Side-chain substitutions in a minibinder against a DinB family protein

The target was a DinB family protein from Cytophagales. Its binding site was a largely helical surface, completed by a short strand and several loops, with both nonpolar and charged side chains.

Target sequence: MEQNELRQKLTEAYNVFISTVRKLPDAEFVLSTNGKWAGGQQLAHIIKSVSPVNFAFALPDFVLKMAFGKANRPSRTYQQLVEKYQGKLAQGGKAPKQFVPKSVTLNQREVLIKKLEKLIATLNKRIDRLSEKQLDELLLPHPLMGKLTFREMIYFTIYHSQHHEKQITANLKNQNT

The starting binder, 70 residues long: SELADLFEEFAEDPEVAKFFGLSKKDHKRYMRLLIKAAKTGNKDDLAKAIAEIQSADPDAFSSLWFAFPQ

A model of the two together, with the target as the first chain:
Amino acid sequence: MEQNELRQKLTEAYNVFISTVRKLPDAEFVLSTNGKWAGGQQLAHIIKSVSPVNFAFALPDFVLKMAFGKANRPSRTYQQLVEKYQGKLAQGGKAPKQFVPKSVTLNQREVLIKKLEKLIATLNKRIDRLSEKQLDELLLPHPLMGKLTFREMIYFTIYHSQHHEKQITANLKNQNT
Amino acid sequence: SELADLFEEFAEDPEVAKFFGLSKKDHKRYMRLLIKAAKTGNKDDLAKAIAEIQSADPDAFSSLWFAFPQ
């Protein structure tokens, strides 16, 4: 995906995630059931996942290169990145207990949604300033997948919202049966 | 500068400390070094600050975070 498509797909994916979280009944937003995260926990998790990406995309190239080096391979395709992530999850990739999101209250729903909207808008502005070369050259660490190019990290950030949105909707269906 | 403002914003964010593999005390110290260097607008000062942090703590910019489960 080129820069314009990356920004469009990122916006679309997060609009879907936000719509799902905003529409959740209050009980499903607040209460964890059957060992599954509540909608508020999913929202907090996504914010915690996007925040460091947003920060890193603001750093100058030389800072990133000093800290993480330069890419020595082409970026994976979107499908290849998603398959790698899904494979890591299938190998039992789970949050350590200290990274499980804390419970989120109802009055925080709109505050956290607005925070996520701002993070995505800012991330899109930061993506817009990057060349196609920078997207494939600059690296960031990912806890499950190792060093990813900026392009690959955007692919992850897009898919990660969809992955967790599916967890919310799947859990909601189980509650209604 | 915009970079100094960015580092100041993250100086108070414990999730950024986890992203860089830093203790809370070291996070504050390293952010102060980076903020000071960024305010000069001189790339050499910022490079020196990064090198000082890496020398004091080779794992300060560790790539291993286990924050993305399920």

Each candidate was made from the parent sequence, meaning the best design up to that point. All structures were predicted, and all changes in binding were judged by a computational model rather than measured.

The first candidate, F61L+W65F, altered the binder's fourth helix, where Phe61 lay against target Ala67 and Trp65 against target Pro143. By the model, it was more likely to bind, and both substitutions were kept. The binder shifted, with Leu61 still on target Ala67 and Phe65 now meeting target Phe55, Leu59 and Phe68. Smaller nonpolar groups may have seated the helix better, though neither substitution could be credited alone.

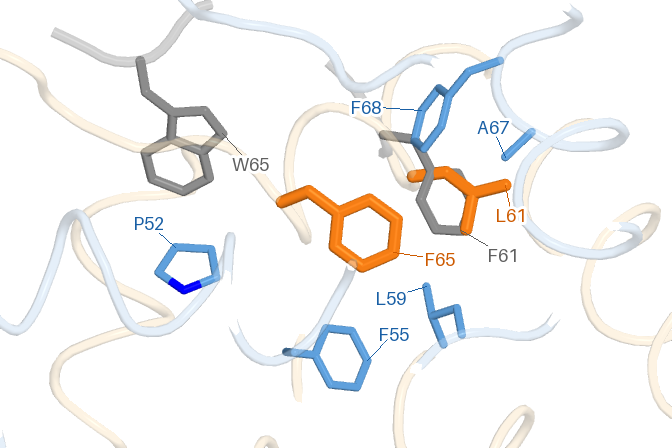
F61L+W65F near target Phe55, Leu59, Ala67 and Phe68, with old side chains gray, new ones orange and target residues blue. Dashes in these pictures mark polar contacts in a single prediction; the text counts only contacts that most of the models share.

F10T+Q54W+A67F came next. Binder Phe10 had rested on target Pro52 and Phe55, Gln54 had grazed target Met66 and Ala67, and binder Ala67 had touched target Pro52. The model rated this candidate far less likely to bind, and it was dropped. It could not be placed reliably on the target, so the loss of an aromatic contact and crowding by two new rings were only possible explanations.

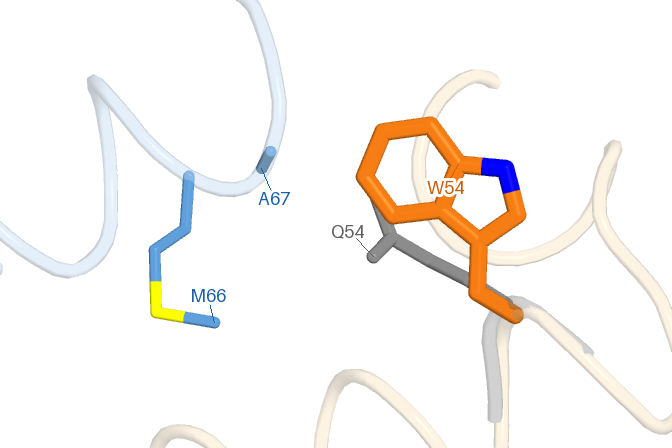
Q54W laid onto the parent's pose, beside target Met66 and Ala67.

In the third helix, L46V shortened a leucine that contacted target Phe62 and Val63. Predicted binding became more likely, making this the parent sequence. Val46 retained Phe62, while binder Gln54 gained a hydrogen bond to the backbone of target Ala67 and binder Phe66 reached target Pro52 and Leu140. Valine perhaps let neighboring residues settle while still covering Phe62.

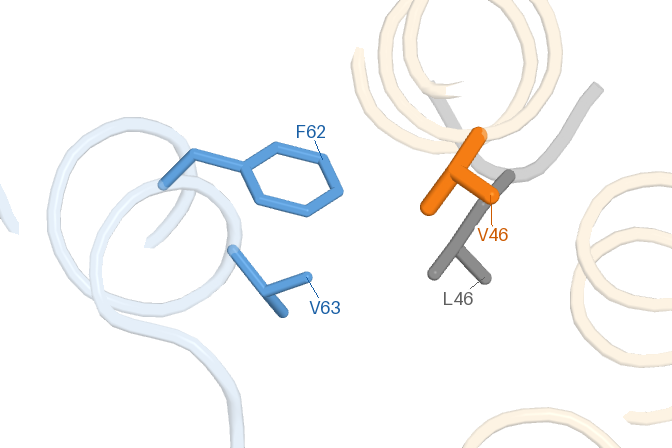
L46V beside target Phe62 and Val63.

L61I+A67E changed binder Leu61, which lay against target Ala67 and Phe68, and binder Ala67, which brushed target Lys48 and Pro52. The pair was discarded as far less likely to bind in the model, and no dependable pose emerged. Isoleucine branches close to the backbone and suits helices less well than leucine, and glutamate is costly to bury, so either could have been responsible.

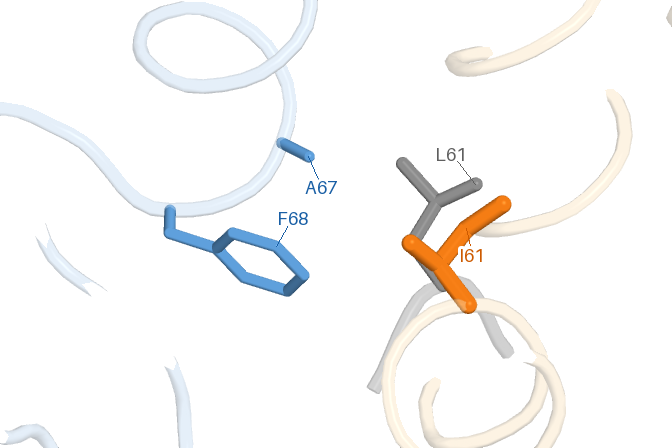
L61I beside target Ala67 and Phe68.

F66E put an acid in place of a ring that touched target Pro52, Val53, Leu140 and Pro141. By the model, binding was far less likely, and the parent sequence stood. Glu66 only skimmed target Pro143, and the binder moved so that its Phe65 took over Pro52 and Leu140. A charged group was probably ill suited to such nonpolar surroundings.

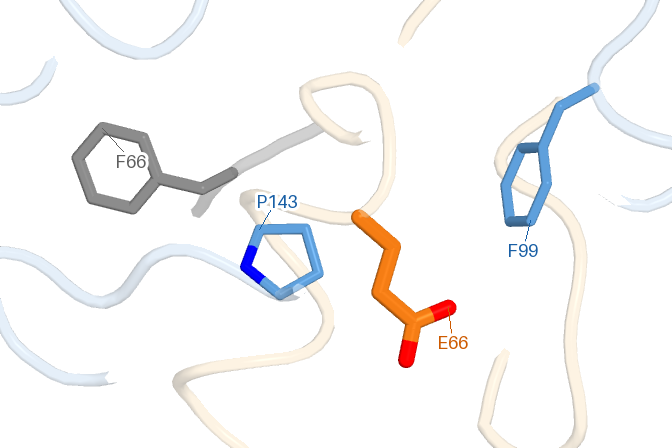
F66E with target Phe99 and Pro143.

A47P replaced a third-helix alanine that sat against target Met66. This candidate was also judged far less likely to bind and was set aside. Pro47 touched both target Phe62 and Met66, although binder Lys43 lost Phe62. Those small changes hardly explained the result; more plausibly, proline, which lacks a backbone amide hydrogen, disturbed the helix.

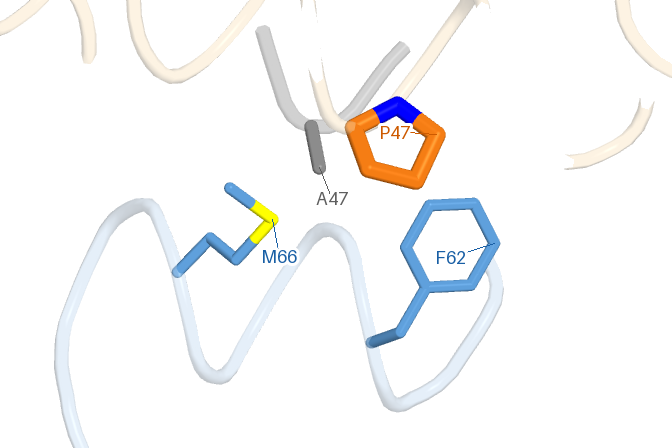
A47P beside target Phe62 and Met66.

In a binder loop, E15F replaced a glutamate that lay along target Lys48 and formed a salt bridge with it. The model found the candidate more likely to bind, and it was carried forward. Phe15 contacted target Ile47, Lys48, Leu112 and Lys115, while binder Gln54 lost its bond to target Ala67. Lysines have long hydrocarbon stems, and covering these along with two nonpolar residues was apparently worth more than the ion pair.

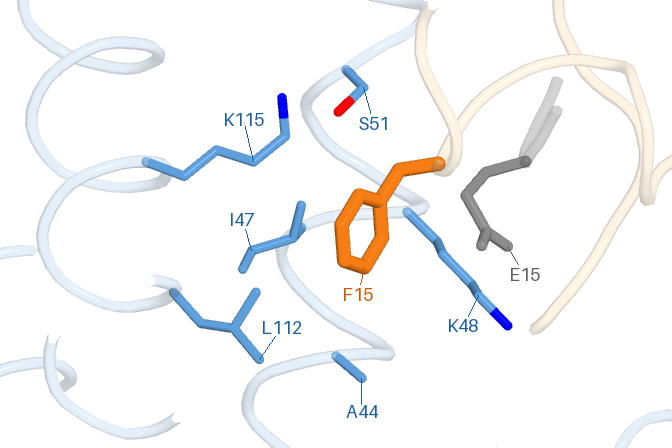
E15F among target Ile47, Lys48, Leu112 and Lys115.

F7W enlarged a first-helix ring that rested on target Phe55 and Leu59. It left the binder less likely to bind, by the model, so Phe7 stayed. Tryptophan touched the same two residues, and the contacts gave no clear reason for the decline. Its extra bulk may simply have fitted less well.

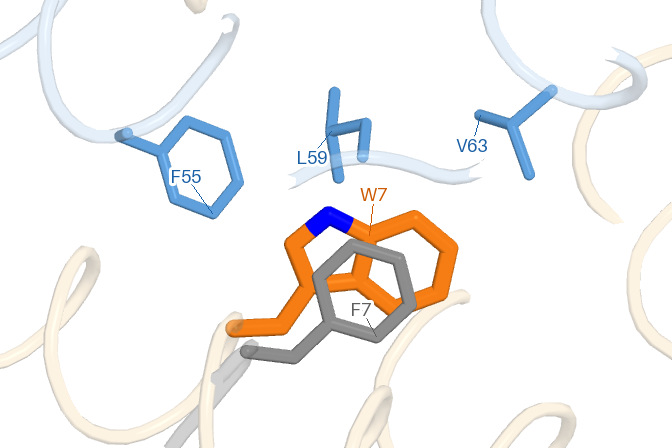
F7W near target Phe55, Leu59 and Val63.

L64Y+P69A involved two fourth-helix residues: Leu64 had no consistent partner, and Pro69 just reached target His45. The resulting candidate was computed to be more likely to bind and became the parent sequence. In a shifted pose, Tyr64 only grazed target Pro52, whereas Ala69 nestled against target Ala95, Pro143 and Leu144, and binder Gln54 regained its bond to target Ala67. Removing proline may have eased the helix into place, but that substitution was not tested alone.

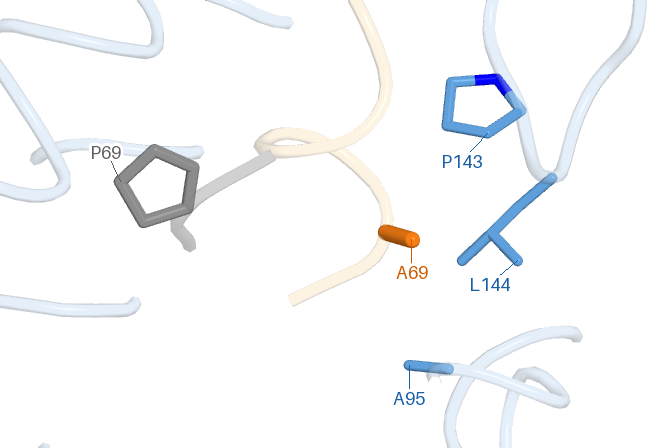
P69A with target Ala95, Pro143 and Leu144.

A47K returned to the binder alanine resting on target Met66. With lysine there, binding was predicted to be more likely, and the substitution was retained. Lys47 spanned target Phe62 and Met66, and binder Phe66 picked up target Phe99. Proline had reached the same pair from position 47, which suggested that the wider contact helped only when the residue also suited a helix.

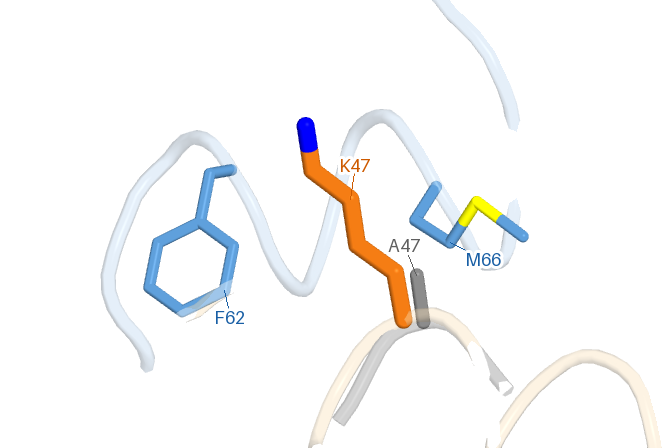
A47K beside target Phe62 and Met66.

V46A trimmed the binder valine that touched target Phe62. The model found it far less likely to bind and gave no trustworthy pose, so valine remained. Read together with L46V, this suggested a preferred size: leucine was somewhat too large, and alanine too small to cover the target ring.

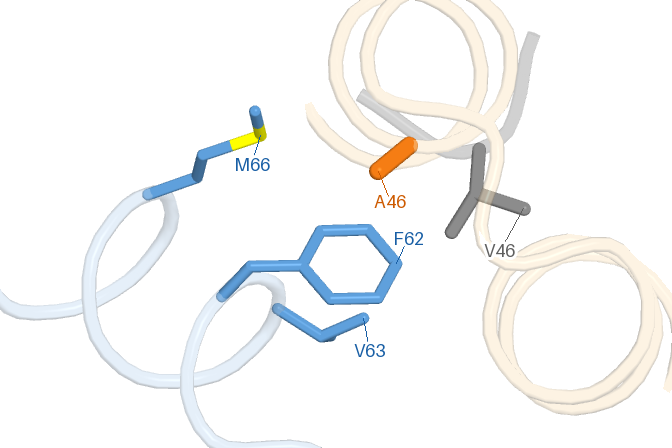
V46A near target Phe62, Val63 and Met66.

F20Q+K43E+F66I altered binder Phe20, Lys43 and Phe66, which then contacted target Lys48, Phe62 and Phe99, respectively. By the model, the candidate was about as likely to bind as the parent sequence, and it was not adopted. Gln20 made only glancing contact with Phe99, while Glu43 and Ile66 kept their predecessors' partners. These positions seemed to allow some variation, although opposing effects could have cancelled.

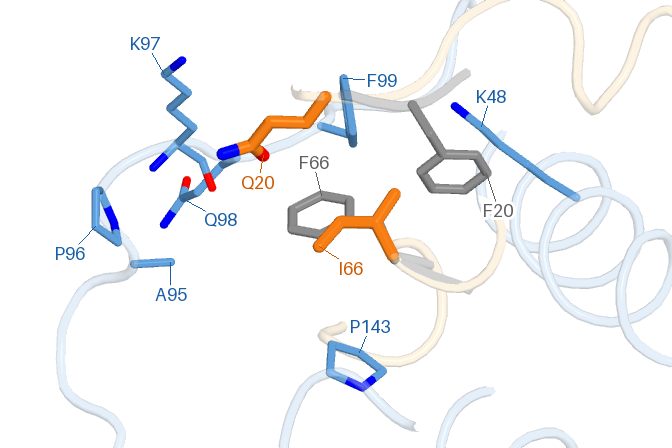
F20Q+F66I near target Lys48, Gln98, Phe99 and Pro143.

In F19Q+K24L+F68L, binder Phe19 had touched target Lys48 and Phe99, and Lys24 had no regular contact. Binder Phe68 had sat among target Ser49, Val53, His142, Pro143, Met153, Phe156 and His160. Together the substitutions made modelled binding more likely, and all were kept. Leu68 stayed in that pocket, giving up Val53 and His160 but forming a hydrogen bond from its backbone to target His142. Gln19 bonded to the backbone of target Lys48, and the backbone of binder Lys18 also bonded to that residue. The new hydrogen bonds may have outweighed the lost aromatic packing, though the separate contributions were unknown.

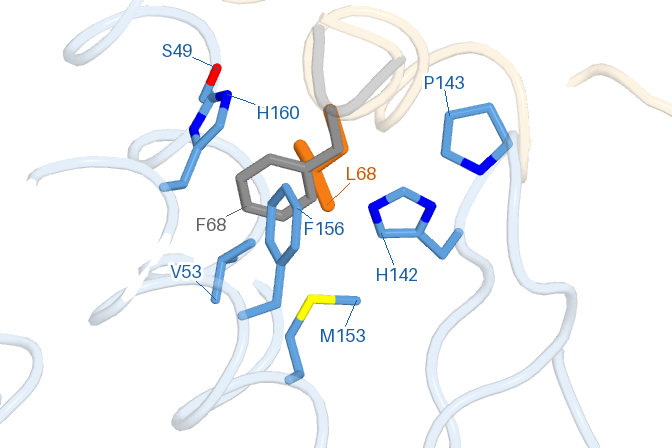
F68L among target Ser49, His142, Pro143, Met153 and Phe156.

L61A cut back the binder leucine lying against target Phe68. Binding became far less likely in the model, which could not position the binder with confidence, and Leu61 was retained. A methyl group was probably too short to maintain this nonpolar contact.

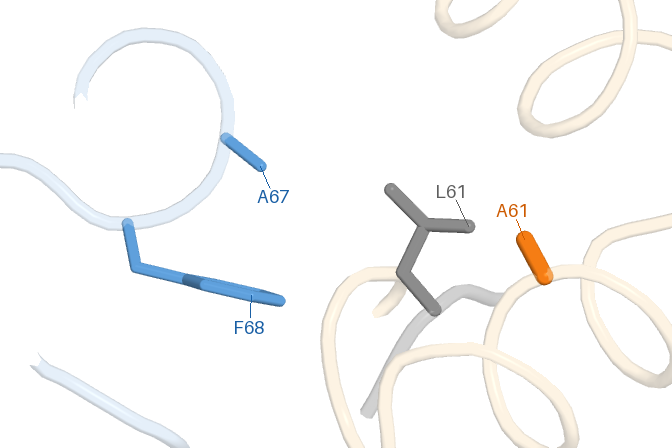
L61A beside target Ala67 and Phe68.

Y64M+F66L replaced two lightly engaged binder rings, Tyr64 near target Pro52 and Phe66 near target Phe99 and Pro143. This candidate was far less likely to bind, by the model, and was rejected. Met64 found no lasting partner, and Leu66 met target Pro141, His142 and Pro143. The binder shifted and lost the hydrogen bonds made by its Lys18, Gln19 and Gln54. That loss offered a likely explanation, but it could not be assigned to either substitution.

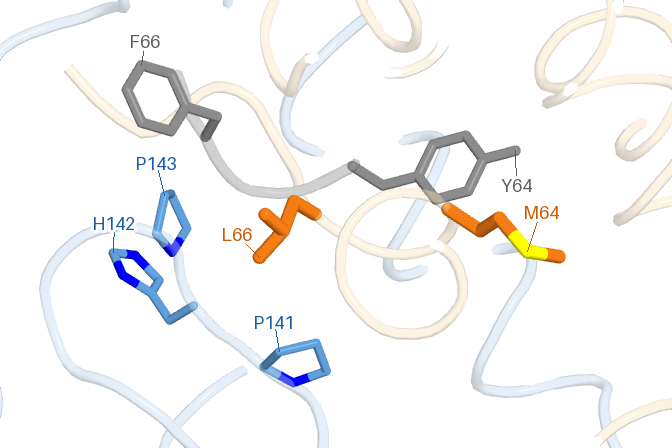
Y64M+F66L with target Pro141, His142 and Pro143.

The best design overall was therefore E15F+F19Q+K24L+L46V+A47K+F61L+L64Y+W65F+F68L+P69A. Its interface was confidently predicted, and by the model it was far more likely to bind than the starting binder.

Final sequence: SELADLFEEFAEDPFVAKQFGLSLKDHKRYMRLLIKAAKTGNKDDVKKAIAEIQSADPDALSSYFFALAQ

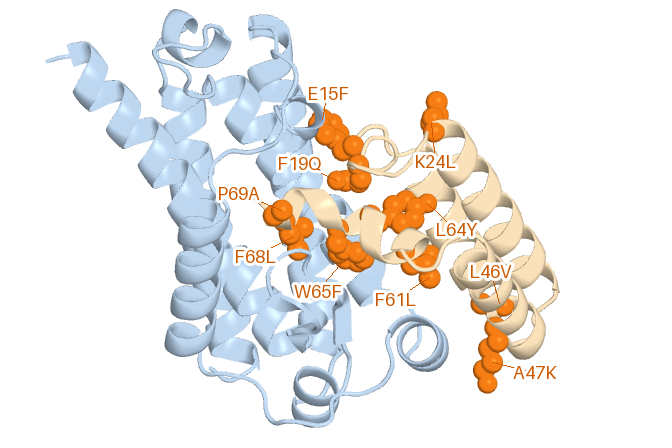
The final complex, with the target pale blue, the binder pale orange and side chains that differ from the start as orange spheres.

The predictions favored a broad nonpolar interface built from side chains of closely matched size. In the binder's fourth helix, this meant Leu61 on target Phe68, Phe65 on target Pro52, Val53, Leu140 and Pro141, Leu68 in the pocket by target Met153 and Phe156, and a small Ala69 by target Pro143 and Leu144. In the third helix, a medium-sized Val46 and a long Lys47 covered target Phe62 and Met66. Binder Phe7 and Phe10 supplied rings against target Phe55, and a ring was preferred to an acid at binder position 15, between target Lys48 and Lys115. Hydrogen bonds from binder Gln19 and Gln54 to the target backbone accompanied this packing.

The predictions disfavored alanine at binder positions 46 and 61, proline at 47, glutamate at 66 and, less severely, tryptophan at 7. Overall, they favored side chains that covered the target's nonpolar patches while preserving the binder's helices and the hydrogen bonds across the interface.